Side-chain edits to a minibinder against a TlpA family disulfide reductase

The target was a TlpA family protein disulfide reductase from Thalassolituus sp.

Target sequence: MKRLILLCLILLTPHTQAEEFTLLNGGSLAFAPEHPGQPTVLIFWASWCGYCMKEIPHLKEAQARYPGLRWLGVNVNKVAEDGNRTVTERGITWPSIADPDLTLTDRFGIRGTPGLIVLASDGETLFRGRRTNTAFHQALQDASQ

Starting binder sequence: QPFNFFNQQDPIFDPDGDPREIFKFLYQYFLGRRRRGEMTPQDEENYRRFLEYMREQYGLEPQ

The two are predicted to dock like this:
């Protein structure tokens, strides 16, 4: 009886489970902000977002400089086909979660695109912003230590 | 700043941004919250103000 109660309490703690998300190109990803041993770069974007398109070349360069980080897009297109077309046309090199209802986007407090978040491996926010500015690059460097 | 629909000090978007892009994002944002059952009375008021502002300032409406 008491051993079952302890197991149920452990299973009921939501911070112990990653949540499943659909990838933009199909398939699924278990995602949590925490990712042991690997910091995360989240890129919130849409195919209709002009500033997103301007930042893509800079983000690709940053990814090439810091390939050990977990680079992950969050695409807010209502229709996944539009996002996938942009991936092909712009040569986007990171996988993206499909977020057509802005569930993950709202959870991270993103109120417009582009949105950039750098997370430490324990899920601590190291950077939040909208541009690949000096503070963004400093956060990538700090995360890579 | 006249475009603060969430009663926040930081702008929701670049004030030089394309109002059509802003409209697409925020409309989808409010519809997403409604679909998830997460609209509060404040969200409903913010949604109404958003729609009125975008219509009056830019002639933008749903659809």
């Amino acid at each position: 009886m008491k051993r079952l109660i302890l197991l149920c309490l452990i299973l009921l703690t939501p911070h112990t489970q990653a949540e499943e998300f659909t990838l933009l190109n199909g398939g699924s990803l278990a995602f949590a902000p925490e990712h042991p041993g690997q910091p995360t770069v989240l890129i919130f974007w849409a195919s209709w977002c002009g500033y997103c398109m301007k930042e893509i070349p800079h983000l690709k360069e940053a990814q090439a400089r810091y390939p050990g980080l977990r680079w992950l897009g969050v695409n807010v297109n209502k229709v996944a086909e539009d996002g996938n077309r942009t991936v092909t046309e712009r040569g986007i090199t990171w996988p993206s979660i499909a977020d057509p209802d802005l569930t993950l986007t709202d959870r991270f407090g993103i109120r417009g695109t582009p949105g950039l978040i750098v997370l430490a491996s324990d899920g601590e926010t190291l950077f939040r912003g909208r541009r690949t500015n000096t503070a963004f690059h400093q956060a990538l460097q700090d995360a890579s230590q | 700043q006249p475009f603060n629909f969430f009663n926040q000090q930081d702008p929701i978007f670049d004030p030089d941004g394309d109002p059509r892009e802003i409209f697409k994002f925020l409309y989808q944002y409010f519809l997403g919250r409604r679909r998830r059952g997460e609209m509060t009375p404040q969200d409903e008021e913010n949604y109404r103000r958003f729609l009125e502002y975008m219509r009056e300032q830019y002639g933008l409406e749903p659809q």

Every structure and binding effect described here was a computational prediction, not a measurement.

The edits L26Q+R35P sharply lowered the predicted affinity relative to the starting binder, the first parent sequence. In its first helix, Leu26 had grazed target Arg111, and Arg35 had packed and formed a salt bridge with target Asp101. The variant could not be placed reliably on the target. Proline removes that charge and disrupts helices, a plausible cause, although its effect was not separated from that of Gln26.

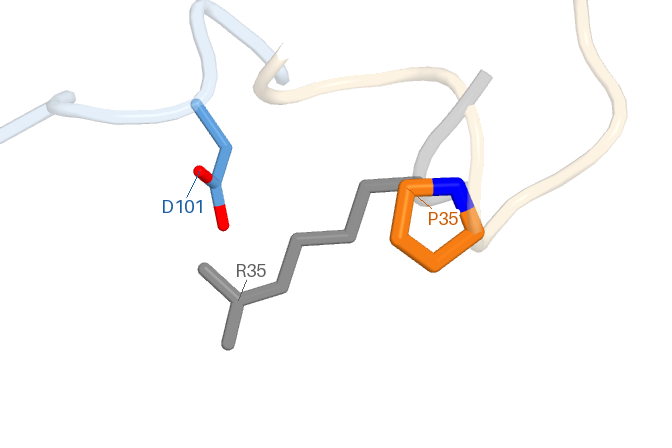
R35P near target Asp101, overlaid on the parent pose, with the old side chain gray, the new one orange and target residues blue. Only one of the repeated predictions is pictured each time, with dashes for its possible hydrogen bonds; the text follows the consensus of the predictions, so the two can differ.

Relative to the parent sequence, Y29M was expected to bind worse. Tyr29, in the first helix, had lain against target Asp106 and Arg111. Methionine kept both contacts and added Thr105, and binder Leu26 and Arg36 also gained contacts, but binder Glu21 lost its hold on target Trp48, Cys49 and Gly50. A rigid aromatic ring may have seated the helix better than a flexible chain.

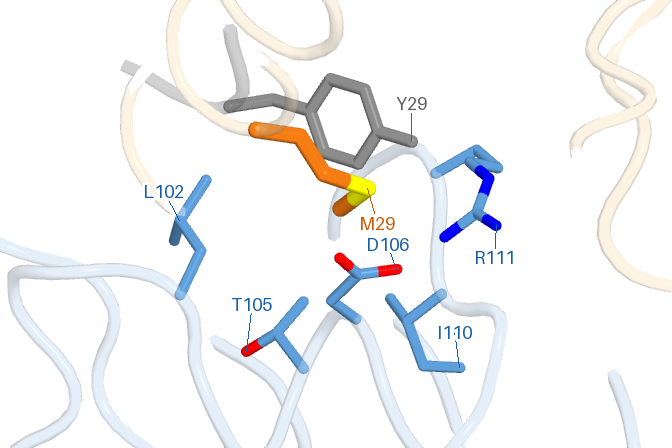
Y29M with target Thr105, Asp106 and Arg111.

The E21M+K24F variant was compared with the parent sequence, and its predicted binding was judged far worse. Both replaced residues, in the first helix, had rested on target Trp48; Glu21 had also touched Cys49 and hydrogen-bonded to the Gly50 backbone. No dependable pose emerged. Hydrophobic side chains might seem suited to a tryptophan, but this pair removed two charges and a hydrogen-bond acceptor.

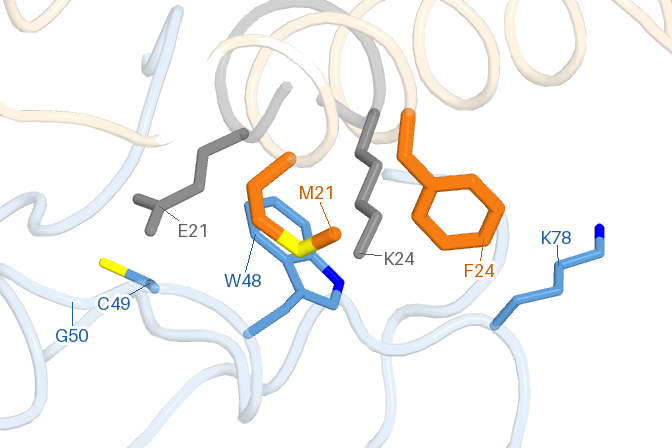
E21M+K24F with target Trp48, Cys49, Gly50 and Lys78.

Q28R gave a complex predicted to be looser than that of the parent sequence. Gln28, in the first helix, had hydrogen-bonded to the backbone of target Val76 and Pro100 and packed against Lys78 and Leu102. Arginine kept the hydrogen bonds but brought a positive charge close to Lys78, and repulsion may explain why the pose shifted. Binder Phe13 and Asp14 gained bonds to target Tyr51 and Gly50, while Ile12 lost its bond to target Arg130 and Glu21 left Cys49 and Gly50.

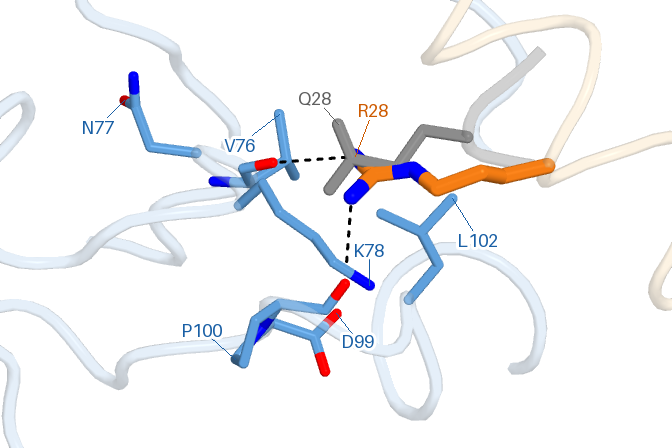
Q28R with target Val76, Lys78, Pro100 and Leu102.

The effect of K24E was a large fall in computed affinity. Lys24 had lain on target Trp48, and with glutamate the binding mode became uncertain. Lysine can offer an indole ring both a long aliphatic chain and a cation, whereas glutamate is shorter and negative. It may also have repelled binder Glu21, about one helical turn away.

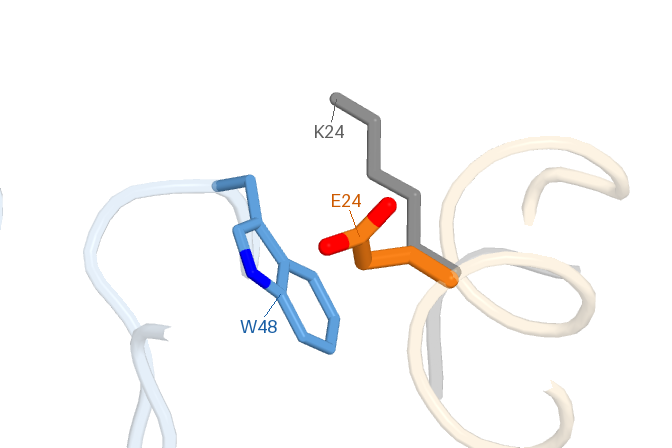
K24E with target Trp48.

Against the parent sequence, E21I+E38D was predicted to bind much worse, and no reliable complex formed in the model. Glu38, in a binder loop, had sat near the like-charged target Asp106, and aspartate retained that charge. Isoleucine at position 21 could not accept the hydrogen bond from target Gly50. That made it the likelier culprit, though the edits were not tested separately.

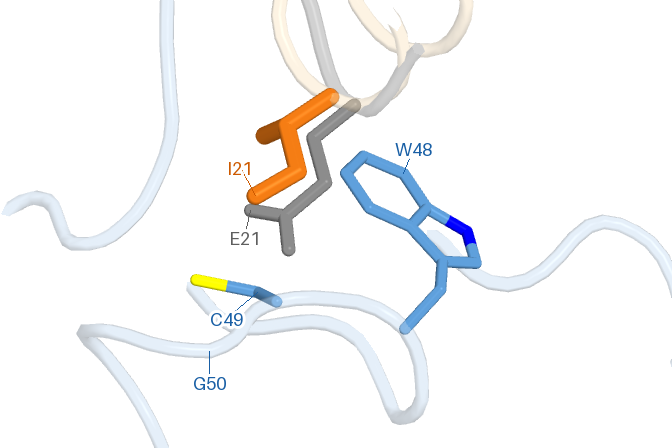
E21I overlaid on the parent pose, with target Trp48, Cys49 and Gly50.

When E21R was assessed, its modelled binding was judged far poorer than that of the parent sequence. This edit isolated position 21, and it sufficed to leave the pose unresolved. Target Gly50 lies at the start of a helix, where exposed backbone NH groups favor an acceptor such as a carboxylate. Arginine, a positively charged donor, probably could not fill that role.

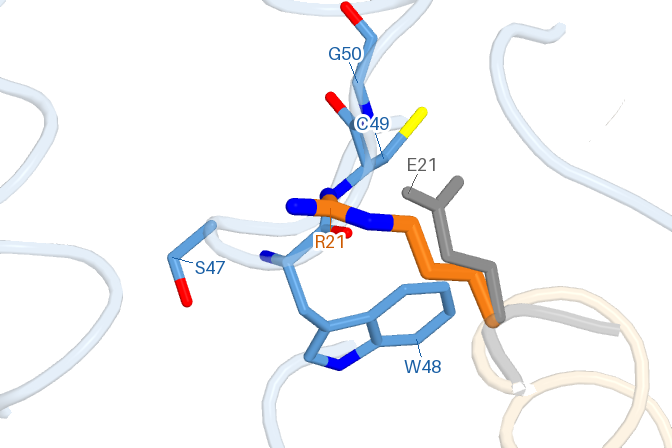
E21R overlaid on the parent pose, with target Trp48, Cys49 and Gly50.

I12N+Q28N was predicted to be far looser than the parent sequence, with no trustworthy placement. Ile12, in a binder loop, had hydrogen-bonded through its backbone to target Arg130, which asparagine could in principle also do, though with a more polar side chain. At position 28, asparagine kept the amide but was one carbon shorter, perhaps too short to reach target Val76 and Pro100. Either edit could have been responsible.

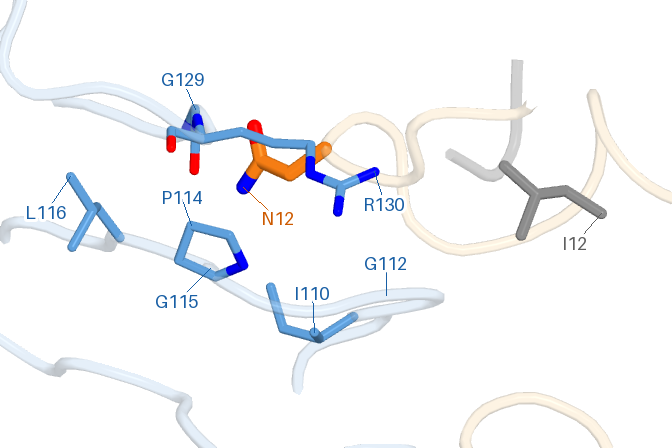
I12N overlaid on the parent pose, with target Ile110, Gly115, Gly129 and Arg130.

The edit I12F raised the predicted affinity. Phenylalanine preserved the backbone bond to target Arg130 and added packing against Ile110, Arg111, Gly115, Gly129 and Arg130. Glycines leave room for a flat ring to approach the backbone, so the larger side chain probably covered a surface that isoleucine had left open. Binder Tyr29 also gained a hydrogen bond to target Asp106. This variant became the parent sequence.

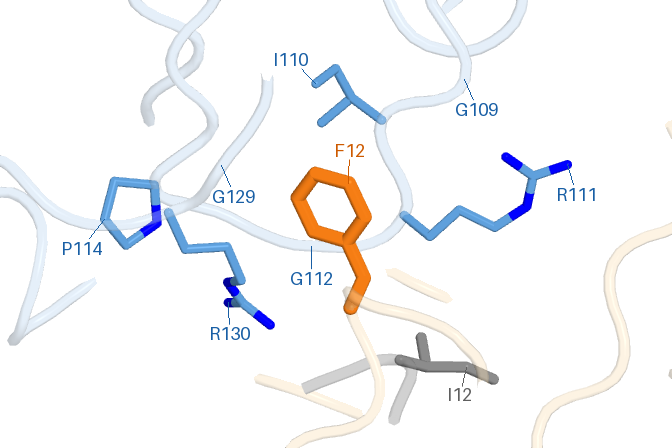
I12F with target Ile110, Arg111, Gly129 and Arg130.

Relative to this new parent sequence, F12D+F25Y was expected to bind far worse, and its pose could not be established. Aspartate put a small, charged group where the ring had packed. Phe25, in the first helix, had been surrounded by target residues including Trp48, Leu102, Thr105 and Arg111 to Thr113, which may have left little room for a hydroxyl. The two costs could not be separated.

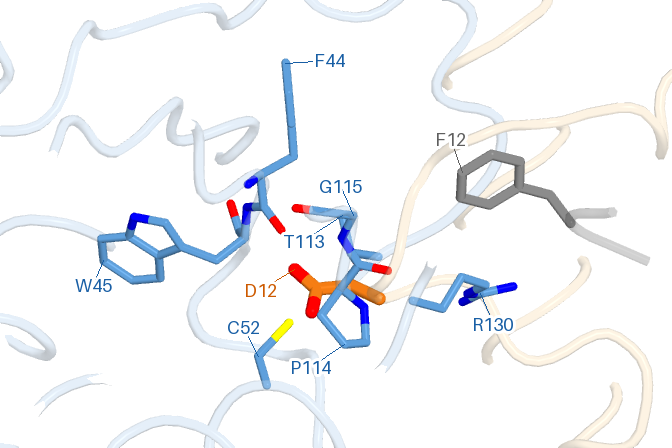
F12D overlaid on the parent pose, with target Pro114, Gly115 and Arg130.

The Q57K variant was judged equivalent to the parent sequence in predicted binding. Position 57 lay in the binder's second helix, and neither glutamine nor lysine made lasting contact with the target, consistent with the neutral result. The edit was not adopted at this step.

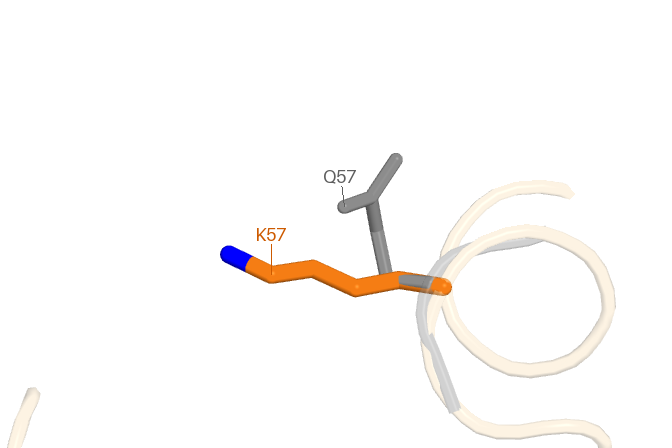
Q57K, with no target residue close enough to be drawn.

L31E was essentially indistinguishable from the parent sequence in computed affinity. Although in the first helix, neither residue engaged the target steadily. Binder Tyr29 lost its packing on target Leu102 and its bond to Asp106, and Arg35 its packing on Asp101, suggesting that these particular contacts contributed little. The parent sequence was retained.

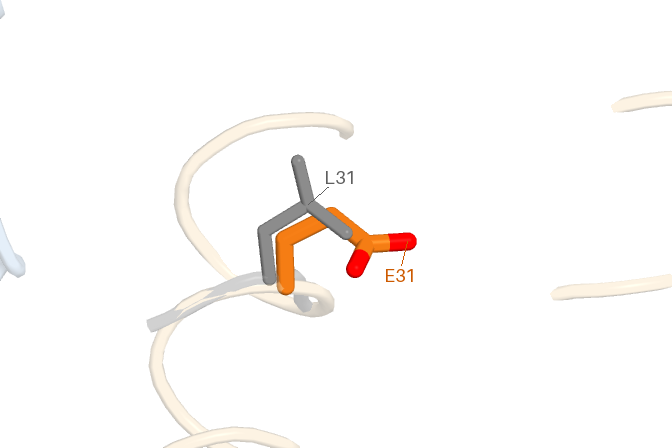
L31E, with no target residue close enough to be drawn.

The edit Q1E left the predicted affinity about unchanged and was not kept. Both residues at the binder's N-terminus only brushed target Arg111, and the added negative charge formed no salt bridge, perhaps because a chain end is mobile. Binder Tyr29 again lost its contact with target Leu102 and its bond to Asp106 without evident cost.

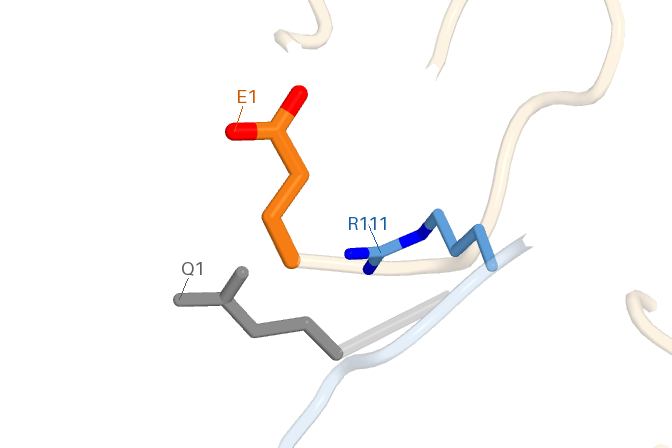
Q1E with target Arg111.

Compared with the parent sequence, L26V+Q57K was predicted to bind better. Leu26 had only skimmed target Arg111, and neither Val26 nor Lys57 held a steady target contact. Binder Tyr29 gained packing on Arg111, while Arg35 lost packing on target Asp101. Since Q57K alone had been neutral, the gain pointed to L26V or to the combination. Valine may have left more room for Arg111, but the contacts did not settle this. Both edits entered the parent sequence.

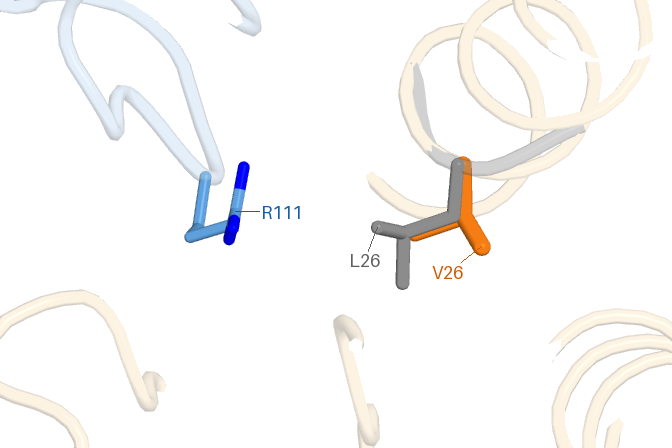
L26V with target Arg111.

Set against the updated parent sequence, V26Y+R36K was judged far worse in modelled binding. Arg36, in the first helix, had formed a salt bridge with target Asp106, bonded to the Asp101 backbone and packed on Thr103; lysine made only a hydrogen bond to Thr103. Tyr26 gained a bond to the target Arg111 backbone and Arg35 regained packing on Asp101, but binder Gln1 lost its backbone bond to Arg111. Losing the guanidinium, which can bridge several acceptors, was a plausible cause, as was the bulk at position 26.

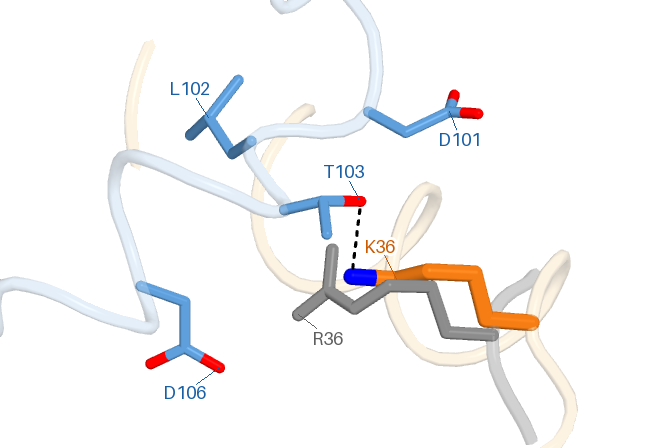
R36K with target Asp101, Thr103 and Asp106.

F12W+R35N was predicted to bind about as tightly as the parent sequence. Tryptophan kept much of the phenylalanine packing and bonded to the target Gly109 backbone, but gave up Arg128, Gly129 and the backbone bond to Arg130. Asn35 replaced the salt bridge to target Asp101 with a hydrogen bond and removed a like charge near target Lys78. Gains and losses may have balanced, and neither edit was carried forward.

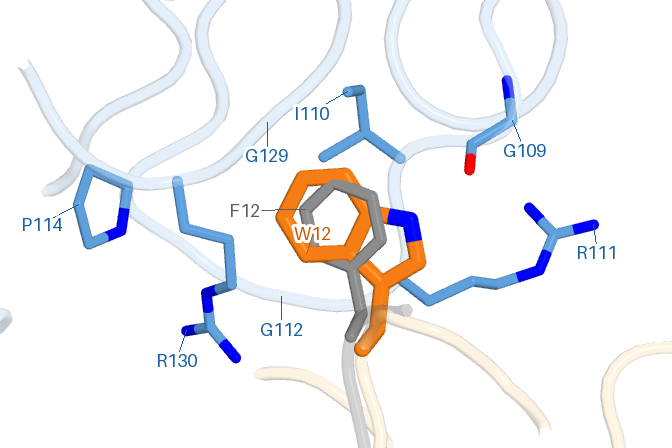
F12W with target Gly109, Ile110, Arg111 and Arg130.

The edits E21Q+Y29E greatly reduced the predicted affinity and left no credible pose. Glutamine kept the shape of Glu21 but not its charge near target Gly50. Glutamate at position 29 removed a ring that had packed on target Leu102, Asp106 and Arg111 and bonded to the last two, and it placed a negative charge near Asp106. Both changes were plausible liabilities.

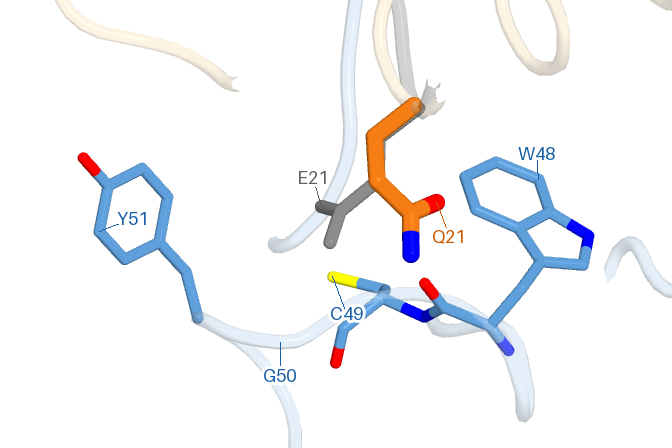
E21Q overlaid on the parent pose, with target Trp48, Cys49 and Gly50.

The best design overall therefore carried I12F+L26V+Q57K. It was predicted to bind far better than the starting binder, with a confidently modelled interface.

Final binder sequence: QPFNFFNQQDPFFDPDGDPREIFKFVYQYFLGRRRRGEMTPQDEENYRRFLEYMREKYGLEPQ

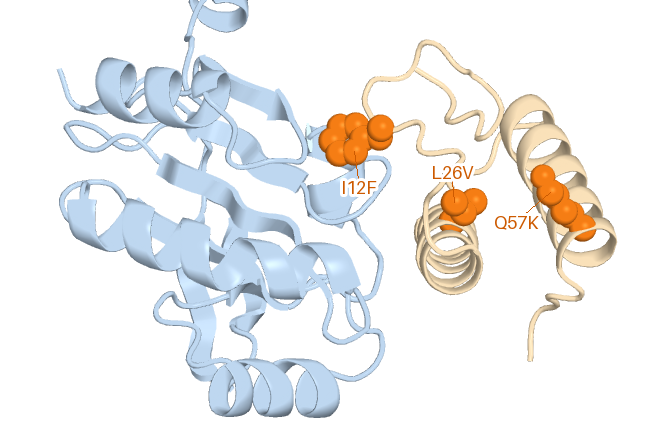
The final complex, with the target pale blue, the binder pale orange and side chains that differ from the start as orange spheres.

The predictions favored a binder that met this target with one helix and an adjoining loop. In the loop, position 12 did best with an aromatic ring against target Ile110 to Gly112, Gly115 and Arg128 to Arg130. In the helix, Phe25 occupied the patch between target Trp48, Leu102 and Thr113, and tyrosine outperformed methionine at position 29. Position 21 favored glutamate beside the target Gly50 backbone, position 24 lysine on Trp48, and position 28 a neutral glutamine reaching Val76 and Pro100. Binder Arg33, Arg35 and Arg36 complemented target Asp101 and Asp106, although Arg35 appeared replaceable by asparagine in the one pairing tested. Valine suited position 26, while positions 1, 31 and 57 tolerated the charges tried.

The predictions disfavored reversing the charge at binder positions 21 or 24 and adding a positive charge at position 28, beside target Lys78. With less certainty, because the evidence came from paired edits, they also argued against small polar residues at position 12, tyrosine at 25 or 26, an acid at 29, lysine at 36 and proline within the binding helix.